Researcher: The target is a response regulatory domain-containing protein from Bacteroidota: MMTYKKILQIDDDTDDCELFMEAVEAISSAAYTAINNPVEALRKLVQHEIEPDVIFLDLNMPIMSGLEFLTEIKKEVRLKEIPIIIFSTSQLEDIIKEAKRSGAEDFISKPNNFNDLKRILSSYV

The starting binder is a nanobody: EVQLVESGGGLVQPGGSLTLSCAASGFTDSIIFMAWYRQAPGKKRELVAFILRSGSAAYMDSVKGRFTISRDNAKNSVYLQMNSLRAEDTAVYYCAALISGSSDYSWGQGTLVTVSS

This is the structural model for those sequences.
Amino acid sequence: MMTYKKILQIDDDTDDCELFMEAVEAISSAAYTAINNPVEALRKLVQHEIEPDVIFLDLNMPIMSGLEFLTEIKKEVRLKEIPIIIFSTSQLEDIIKEAKRSGAEDFISKPNNFNDLKRILSSYV
Amino acid sequence: EVQLVESGGGLVQPGGSLTLSCAASGFTDSIIFMAWYRQAPGKKRELVAFILRSGSAAYMDSVKGRFTISRDNAKNSVYLQMNSLRAEDTAVYYCAALISGSSDYSWGQGTLVTVSS
């Protein structure tokens, strides 16, 4: 299991991003960036404004869904090798299968509490 | 390469309307999404609206309800319908395309919109 040093989270829910950041800071010295707009995240990645070594990606976002984002980023030669971990409230098997088929490295259901979040993230950071 | 050509700018009275057009040519399959930016005198260039190939669009708050971005994929063209124009909308409007594999937007030359009584 790889320990990542530059984490990007793409999630339109600012409360979820704050909790995720706090969990990362509690367990790791990894650099953390949150972007709430997936189109802006895609622009910044394509244009080399950010260079994460892992992306945690929510699926349910307005304008550009996480599955649309995943599909677009995997078309980019320089970006397709960045591991993308789905981090979503969904537990539907069809959505999990679609994310994996679209190139997601892993799929994590958002936990209910902070200690579980830290435990889950300790496998990555 | 992708080339972008804007048109439709001009002088208009407050409360008036204009439609801006942006025609893309070249390797248009490499376009990820298209956007309109604007730059008022003495200010930084700012995002006005963007549109995905799917037609999903978003807007800056100050133009929501007044501006509509649309696209015609067959013509590789994007449009900005600007209604209820205000003096603060005066700017050079730039079409931009996010291009696969590029570190920069492709930009058009810009088209001037002046809102004045």
């Amino acid at each position: 299991m790889m320990t990542y040093k530059k984490i990007l989270q793409i999630d339109d829910d600012t409360d979820d991003c704050e909790l995720f950041m706090e969990a990362v800071e509690a367990i790791s010295s990894a650099a953390y960036t949150a972007i709430n707009n997936p189109v802006e995240a895609l622009r910044k990645l394509v244009q080399h404004e950010i260079e994460p070594d892992v992306i945690f990606l929510d699926l349910n976002m307005p304008i550009m869904s996480g599955l649309e984002f995943l599909t677009e980023i995997k078309k980019e030669v320089r970006l397709k090798e960045i591991p993308i971990i789905i981090f979503s409230t969904s537990q539907l098997e069809d959505i999990i299968k679609e994310a994996k088929r679209s190139g997601a490295e892993d799929f994590i259901s958002k936990p209910n509490n902070f200690n579980d979040l830290k435990r889950i993230l300790s496998s990555y950071v | 390469e992708v080339q972008l050509v804007e048109s439709g700018g001009g002088l208009v009275q407050p409360g008036g309307s204009l439609t801006l057009s942006c025609a893309a040519s070249g390797f248009t399959d490499s376009i990820i999404f298209m956007a309109w930016y604007r730059q008022a005198p003495g200010k930084k260039r700012e995002l006005v609206a963007f549109i995905l190939r799917s037609g999903s669009a978003a807007y800056m708050d100050s133009v929501k309800g007044r501006f509509t971005i649309s696209r015609d994929n067959a013509k590789n063209s994007v449009y900005l319908q600007m209604n209820s124009l205000r003096a603060e909308d005066t700017a050079v409007y730039y079409c931009a395309a996010l291009i696969s594999g590029s570190s920069d937007y492709s930009w058009g030359q810009g088209t001037l919109v002046t809102v004045s009584s």

Where is the site?

Modeller: It spans the target's helical residues Val39, Leu42, Arg43, Val46, Gln47, Glu72 and Lys75, and its loop residues His48, Ile63, Met64, Glu76 and Val77. Numbering runs sequentially along each chain, with no antibody scheme. Every structure and outcome here is computed, not measured.

Researcher: What do aspartate in place of the binder's Ala58 and asparagine in place of Gly101 do to the strength of the complex?

Modeller: They greatly strengthen it, by prediction. The start has no reliable placement on the target. Now Asp58 in CDR2 rests against target Ile63, while Asn101 in CDR3 hydrogen-bonds to the backbone of target Lys75 and Val77. It also lies against target Glu76, bonding to it through its own backbone. Neither edit is isolated here, and both enter the running best.

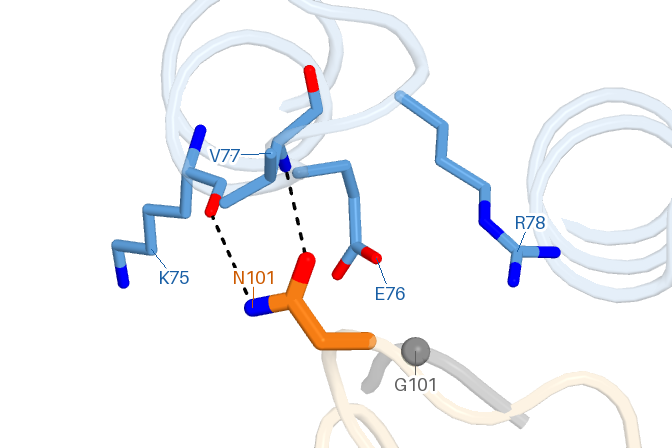
Asparagine in place of Gly101, with the old residue gray, the new orange, and target Lys75, Glu76, Val77 and Arg78 blue. Only one of the repeated predictions is pictured each time, with dashes for its possible hydrogen bonds; the discussion ignores those that don't recur across predictions.

Researcher: What consequence does alanine in place of Leu52, in CDR2, have for binding?

Modeller: Predicted binding becomes much weaker. Leucine nestles against target Val39, Ile63 and Met64, whereas alanine only grazes Met64. Binder Arg53 gains a salt bridge to target Glu72, and binder Ser103 a backbone hydrogen bond to target Gln47, but these apparently cannot replace the hydrophobic packing.

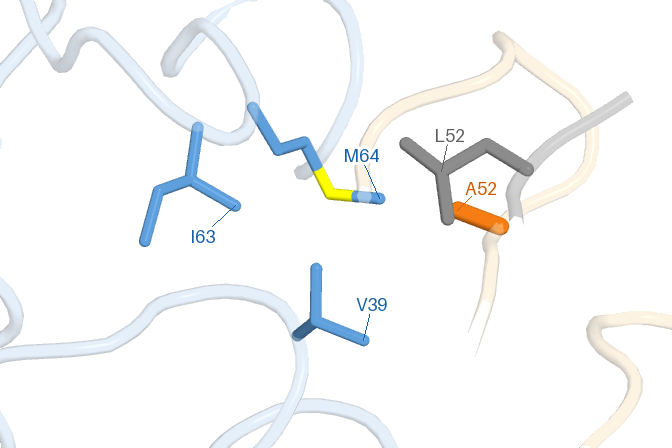
Alanine in place of Leu52, beside target Val39, Ile63 and Met64.

Researcher: Were the binder to carry tyrosine in place of Ser100 and glycine in place of Asn101, how would it fare?

Modeller: Likely far worse than the running best. Ser100 hydrogen-bonds to target Glu76 and Asn101 holds the neighbouring backbone, but this candidate has no dependable pose. Either edit could be responsible.

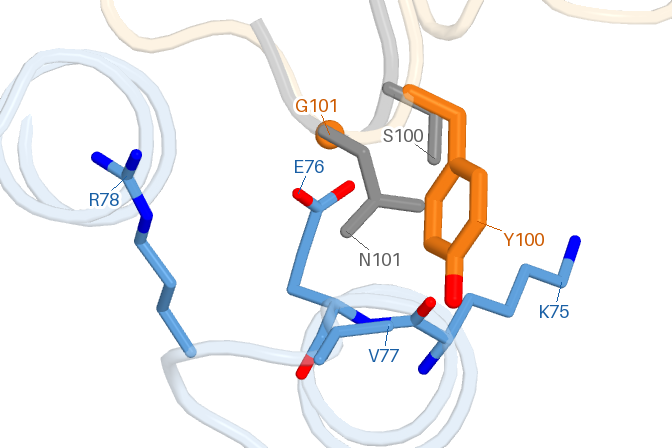
Tyrosine in place of Ser100 and glycine in place of Asn101, overlaid on the earlier pose near target Lys75 to Arg78.

Researcher: Do tryptophan in place of the binder's Phe33 and leucine in place of Ser56 undermine what the running best does well?

Modeller: Yes, severely, in the prediction. Phe33 in CDR1 lies against target Val39 and Arg43, and Ser56 in CDR2 against target Ile63. The larger replacements may not fit, though the candidate's placement is too uncertain to show that.

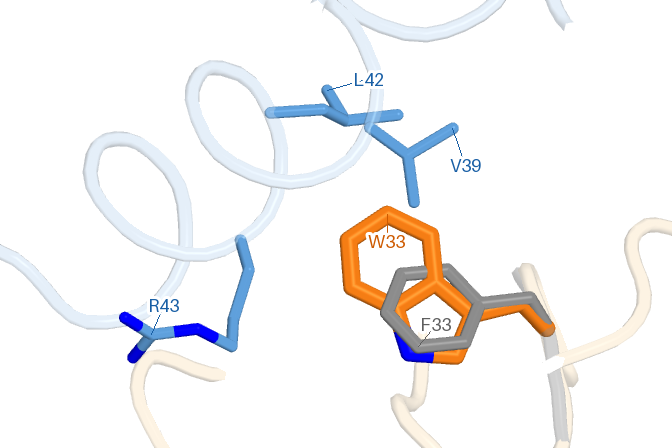
Tryptophan in place of Phe33, overlaid on the earlier pose near target Val39, Leu42 and Arg43.

Researcher: How do serine in place of Asp29 and arginine in place of Phe33, both in CDR1, affect the complex's strength?

Modeller: They are predicted to weaken it greatly, leaving no settled pose. Asp29 has no consistent target contact, so suspicion falls on exchanging an aromatic ring for a positive charge beside target Arg43, although that edit is not isolated.

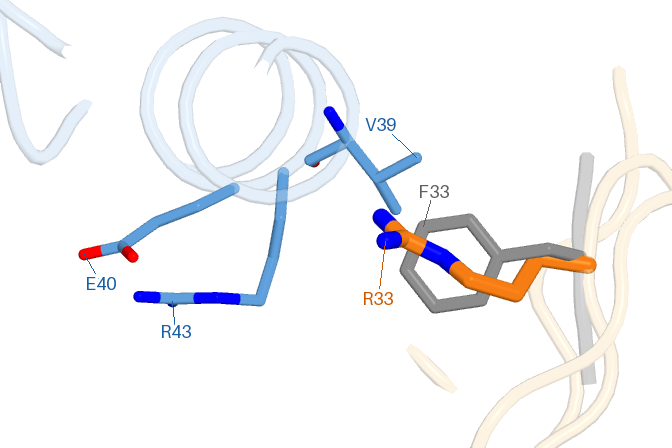
Arginine in place of Phe33, overlaid on the earlier pose near target Val39, Glu40 and Arg43.

Researcher: What happens to binding with arginine in place of the binder's Ser54 and leucine in place of Asn101?

Modeller: Modelled binding becomes much weaker, and the placement doubtful. Ser54 in CDR2 merely brushes target Glu68. Leucine lacks the amide with which Asn101 holds the target backbone, a plausible cost, though arginine may contribute.

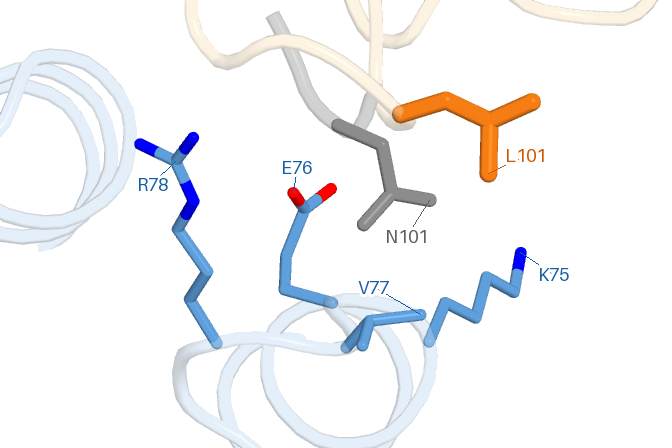
Leucine in place of Asn101, overlaid on the earlier pose near target Lys75 to Arg78.

Researcher: How would a candidate with arginine in place of Phe50, in CDR2, fare?

Modeller: Likely far worse. Phe50 covers target Val39 and Ile63, and with arginine no convincing pose emerges. Those hydrophobic side chains probably offer nothing to offset burying a charge.

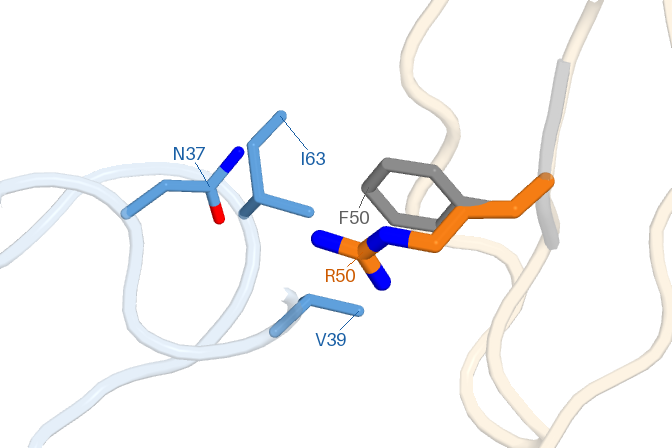
Arginine in place of Phe50, overlaid on the earlier pose near target Asn37, Val39 and Ile63.

Researcher: Does histidine in place of Ser100, in CDR3, undermine the running best?

Modeller: No, it builds on it, improving predicted binding. Histidine keeps serine's hydrogen bond to target Glu76, adds one to Glu72, and fits against both glutamates and Lys75. Its polar ring seems to span a gap that serine cannot. This candidate becomes the running best.

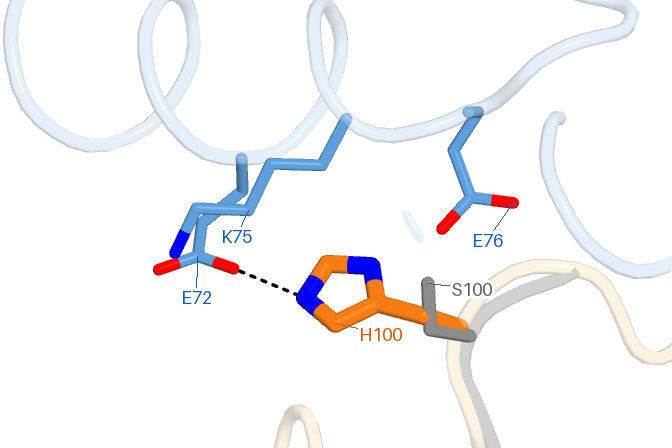
Histidine in place of Ser100, beside target Glu72, Lys75 and Glu76.

Researcher: What do tyrosine in place of the binder's Ala57 and lysine in place of His100 do to the complex?

Modeller: They sharply reduce its predicted strength. Ala57 in CDR2 hardly reaches target Ile63, while His100 bonds to target Glu72 and Glu76. Lysine might seem suited to those acids, yet this candidate cannot be placed reliably.

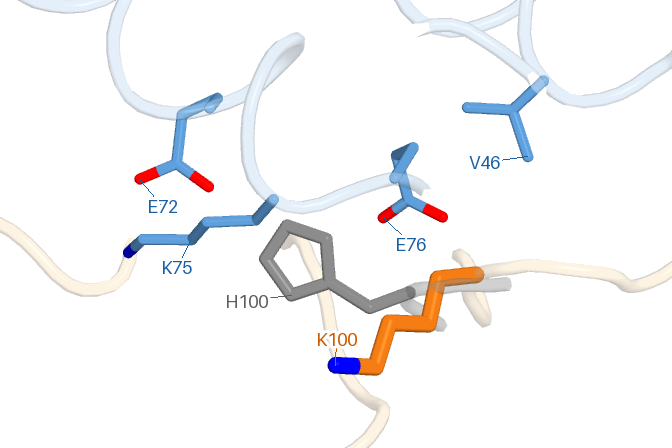
Lysine in place of His100, with target Val46, Glu72, Lys75 and Glu76.

Researcher: What follows for binding from histidine in place of Leu98 and glutamine in place of Asn101, both in CDR3?

Modeller: It is expected to be much weaker, with no clear pose. Leu98 sits against target Arg43, Val46 and Gln47. Histidine may be too polar there, or glutamine's extra carbon may push the amide out of register with the target backbone.

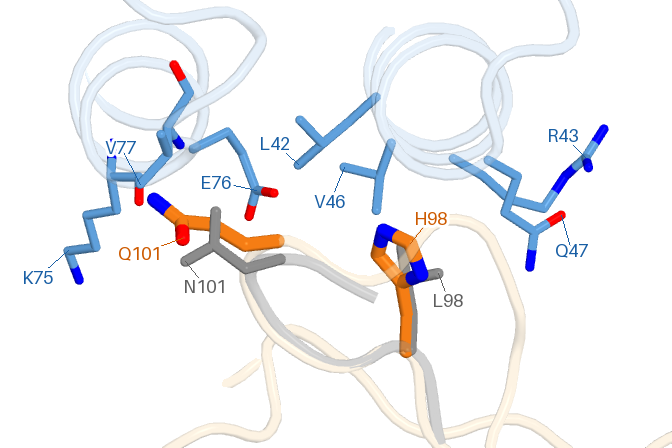
Histidine in place of Leu98 and glutamine in place of Asn101, overlaid on the earlier pose near target Arg43, Val46, Gln47 and Lys75 to Val77.

Researcher: Were the binder to carry only glycine in place of Asn101, how would it compare?

Modeller: Likely worse than the running best. Glycine retains the backbone hydrogen bond to target Glu76 but loses the packing there and the bonds to Lys75 and Val77. This single edit suggests that the asparagine side chain itself matters.

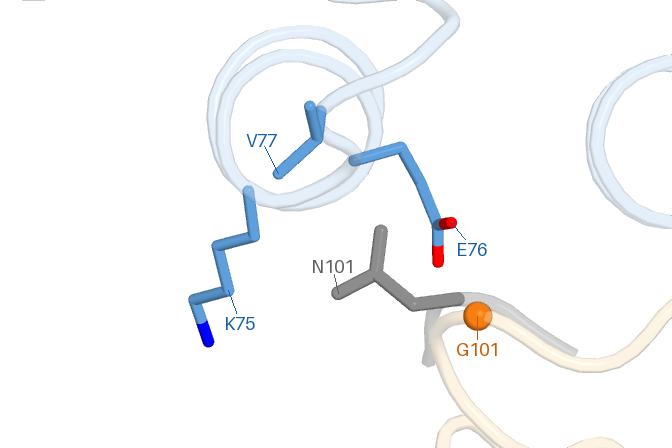
Glycine in place of Asn101, beside target Lys75, Glu76 and Val77.

Researcher: Do proline in place of Asn101 and methionine in place of Asp104, both in CDR3, undermine the running best?

Modeller: Yes, predicted binding falls steeply, and the pose is uncertain. Asp104 scarcely meets target Gln47, so proline is the likelier cause. It has neither the side-chain amide nor the backbone NH of Asn101 to offer target Lys75 to Val77, and it may reshape the binder's loop.

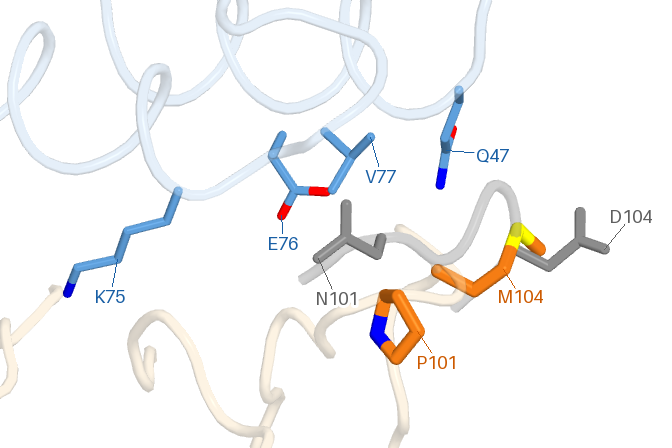
Proline in place of Asn101 and methionine in place of Asp104, with target Gln47, Lys75, Glu76 and Val77.

Researcher: What does tyrosine in place of the binder's Ala57, on its own, do to the complex's strength?

Modeller: Nothing notable, by prediction, and it is not carried forward. Either residue only skims target Ile63, and a new hydrogen bond from binder Ser56 to that residue's backbone brings no evident benefit. This implicates lysine at 100 in the decline seen when it accompanies this tyrosine.

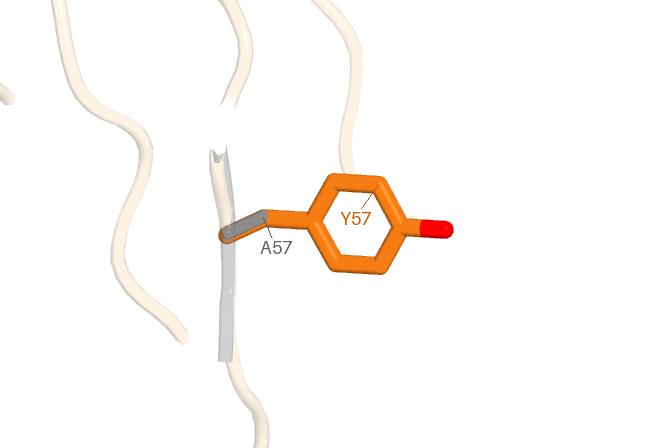
Tyrosine in place of Ala57, with no target residue near enough to be drawn.

Researcher: What consequence does threonine in place of the binder's Asp104 have for binding?

Modeller: Essentially none; modelled binding is about the same, and the running best keeps aspartate. Both side chains make only glancing contact with target Gln47, so the negative charge here seems to matter little.

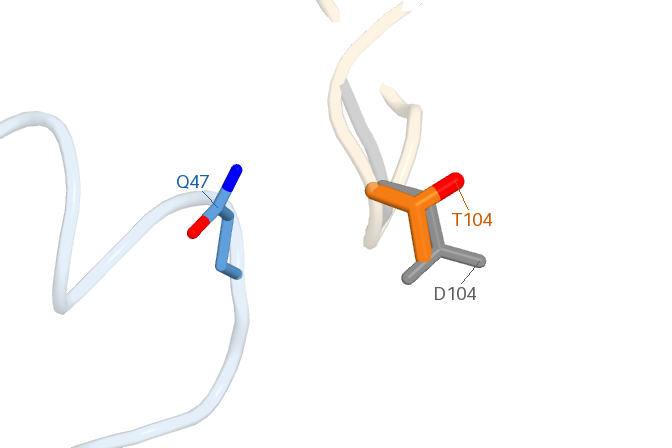
Threonine in place of Asp104, beside target Gln47.

Researcher: How would the binder fare with glutamine in place of Asp104 and aspartate in place of Tyr105?

Modeller: Likely far worse. Glutamine, like Asp104, just brushes target Gln47. Tyr105 leans on target Arg43, whereas Asp105 hydrogen-bonds to Gln47 instead. Elsewhere in CDR3, His100 loses its packing against target Glu72, and Asn101 its bond to the backbone of target Lys75. The aromatic ring may help seat the whole loop, though the two edits are not separated.

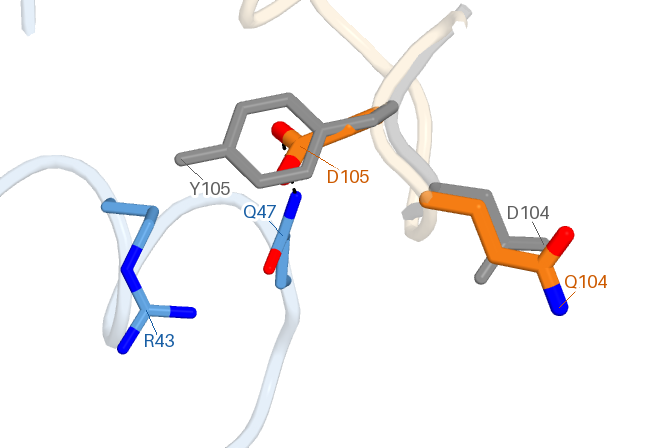
Glutamine in place of Asp104 and aspartate in place of Tyr105, beside target Arg43 and Gln47.

Researcher: Do arginine in place of the binder's His100 and lysine in place of Asn101 undermine what the running best does well?

Modeller: Yes, badly, according to the prediction. His100 and Asn101 hydrogen-bond with target Glu72 and Lys75 to Val77, while this candidate has no trustworthy placement. Long, positive side chains may fit poorly beside target Lys75 despite the nearby glutamates, but neither edit can be singled out.

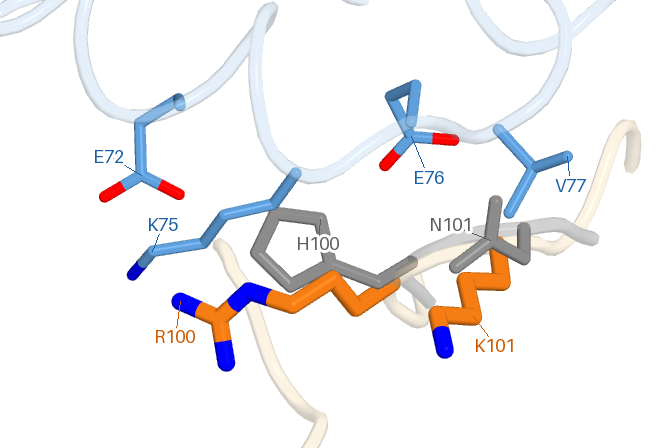
Arginine in place of His100 and lysine in place of Asn101, overlaid on the earlier pose near target Glu72 and Lys75 to Val77.

Researcher: What do arginine in place of the binder's Leu98 and aspartate in place of Tyr105 do to the strength of the complex?

Modeller: They are expected to weaken it greatly, leaving the pose unresolved. Both original residues press against target Arg43, and Leu98 also meets Val46 and Gln47. Charged replacements probably give up that packing, and either could account for the loss.

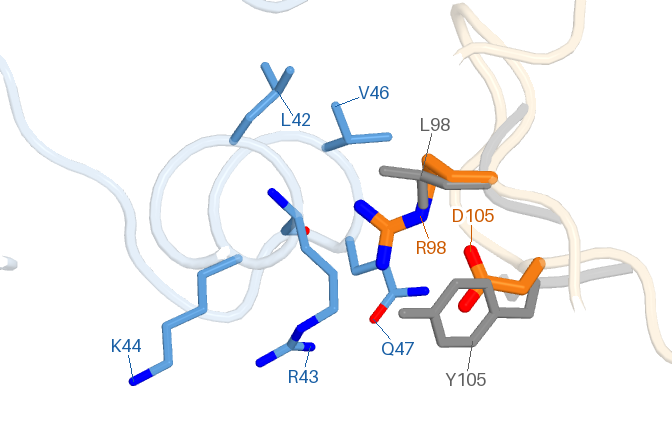
Arginine in place of Leu98 and aspartate in place of Tyr105, overlaid on the earlier pose near target Arg43, Val46 and Gln47.

Researcher: Which candidate is best overall?

Modeller: The one carrying Asp58, His100 and Asn101: EVQLVESGGGLVQPGGSLTLSCAASGFTDSIIFMAWYRQAPGKKRELVAFILRSGSADYMDSVKGRFTISRDNAKNSVYLQMNSLRAEDTAVYYCAALIHNSSDYSWGQGTLVTVSS

It is predicted to bind far better than the start, with moderate confidence in its interface.

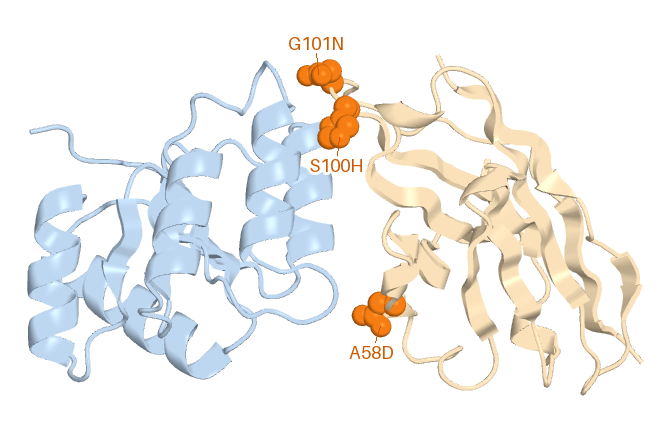
The final complex, with the target pale blue, the binder pale orange, and side chains that differ from the start as orange spheres.

Researcher: What does this target want from a binder?

Modeller: The predictions favor hydrophobic packing beside closely fitted hydrogen bonds. Aromatic Phe33 and Phe50 and aliphatic Leu52 on the binder cover target Val39, Ile63 and Met64, with binder Ser56 and Asp58 also against Ile63. The binder's Ile32, Leu98 and Tyr105 supply aliphatic and aromatic surface for target Arg43, Val46 and Gln47. Facing target Glu72 and Lys75 to Val77, the preferred residues are histidine at 100, for its polar ring, and asparagine at 101, for its short amide.

Binder positions 57 and 104 accept tyrosine and threonine respectively without gain. The predictions argue against shrinking Leu52, putting arginine at 50 or removing the side chain of Asn101. Less directly, since the edits come in pairs, they also discourage charges at 33, 98 and 105, and long, positive side chains at 100 and 101.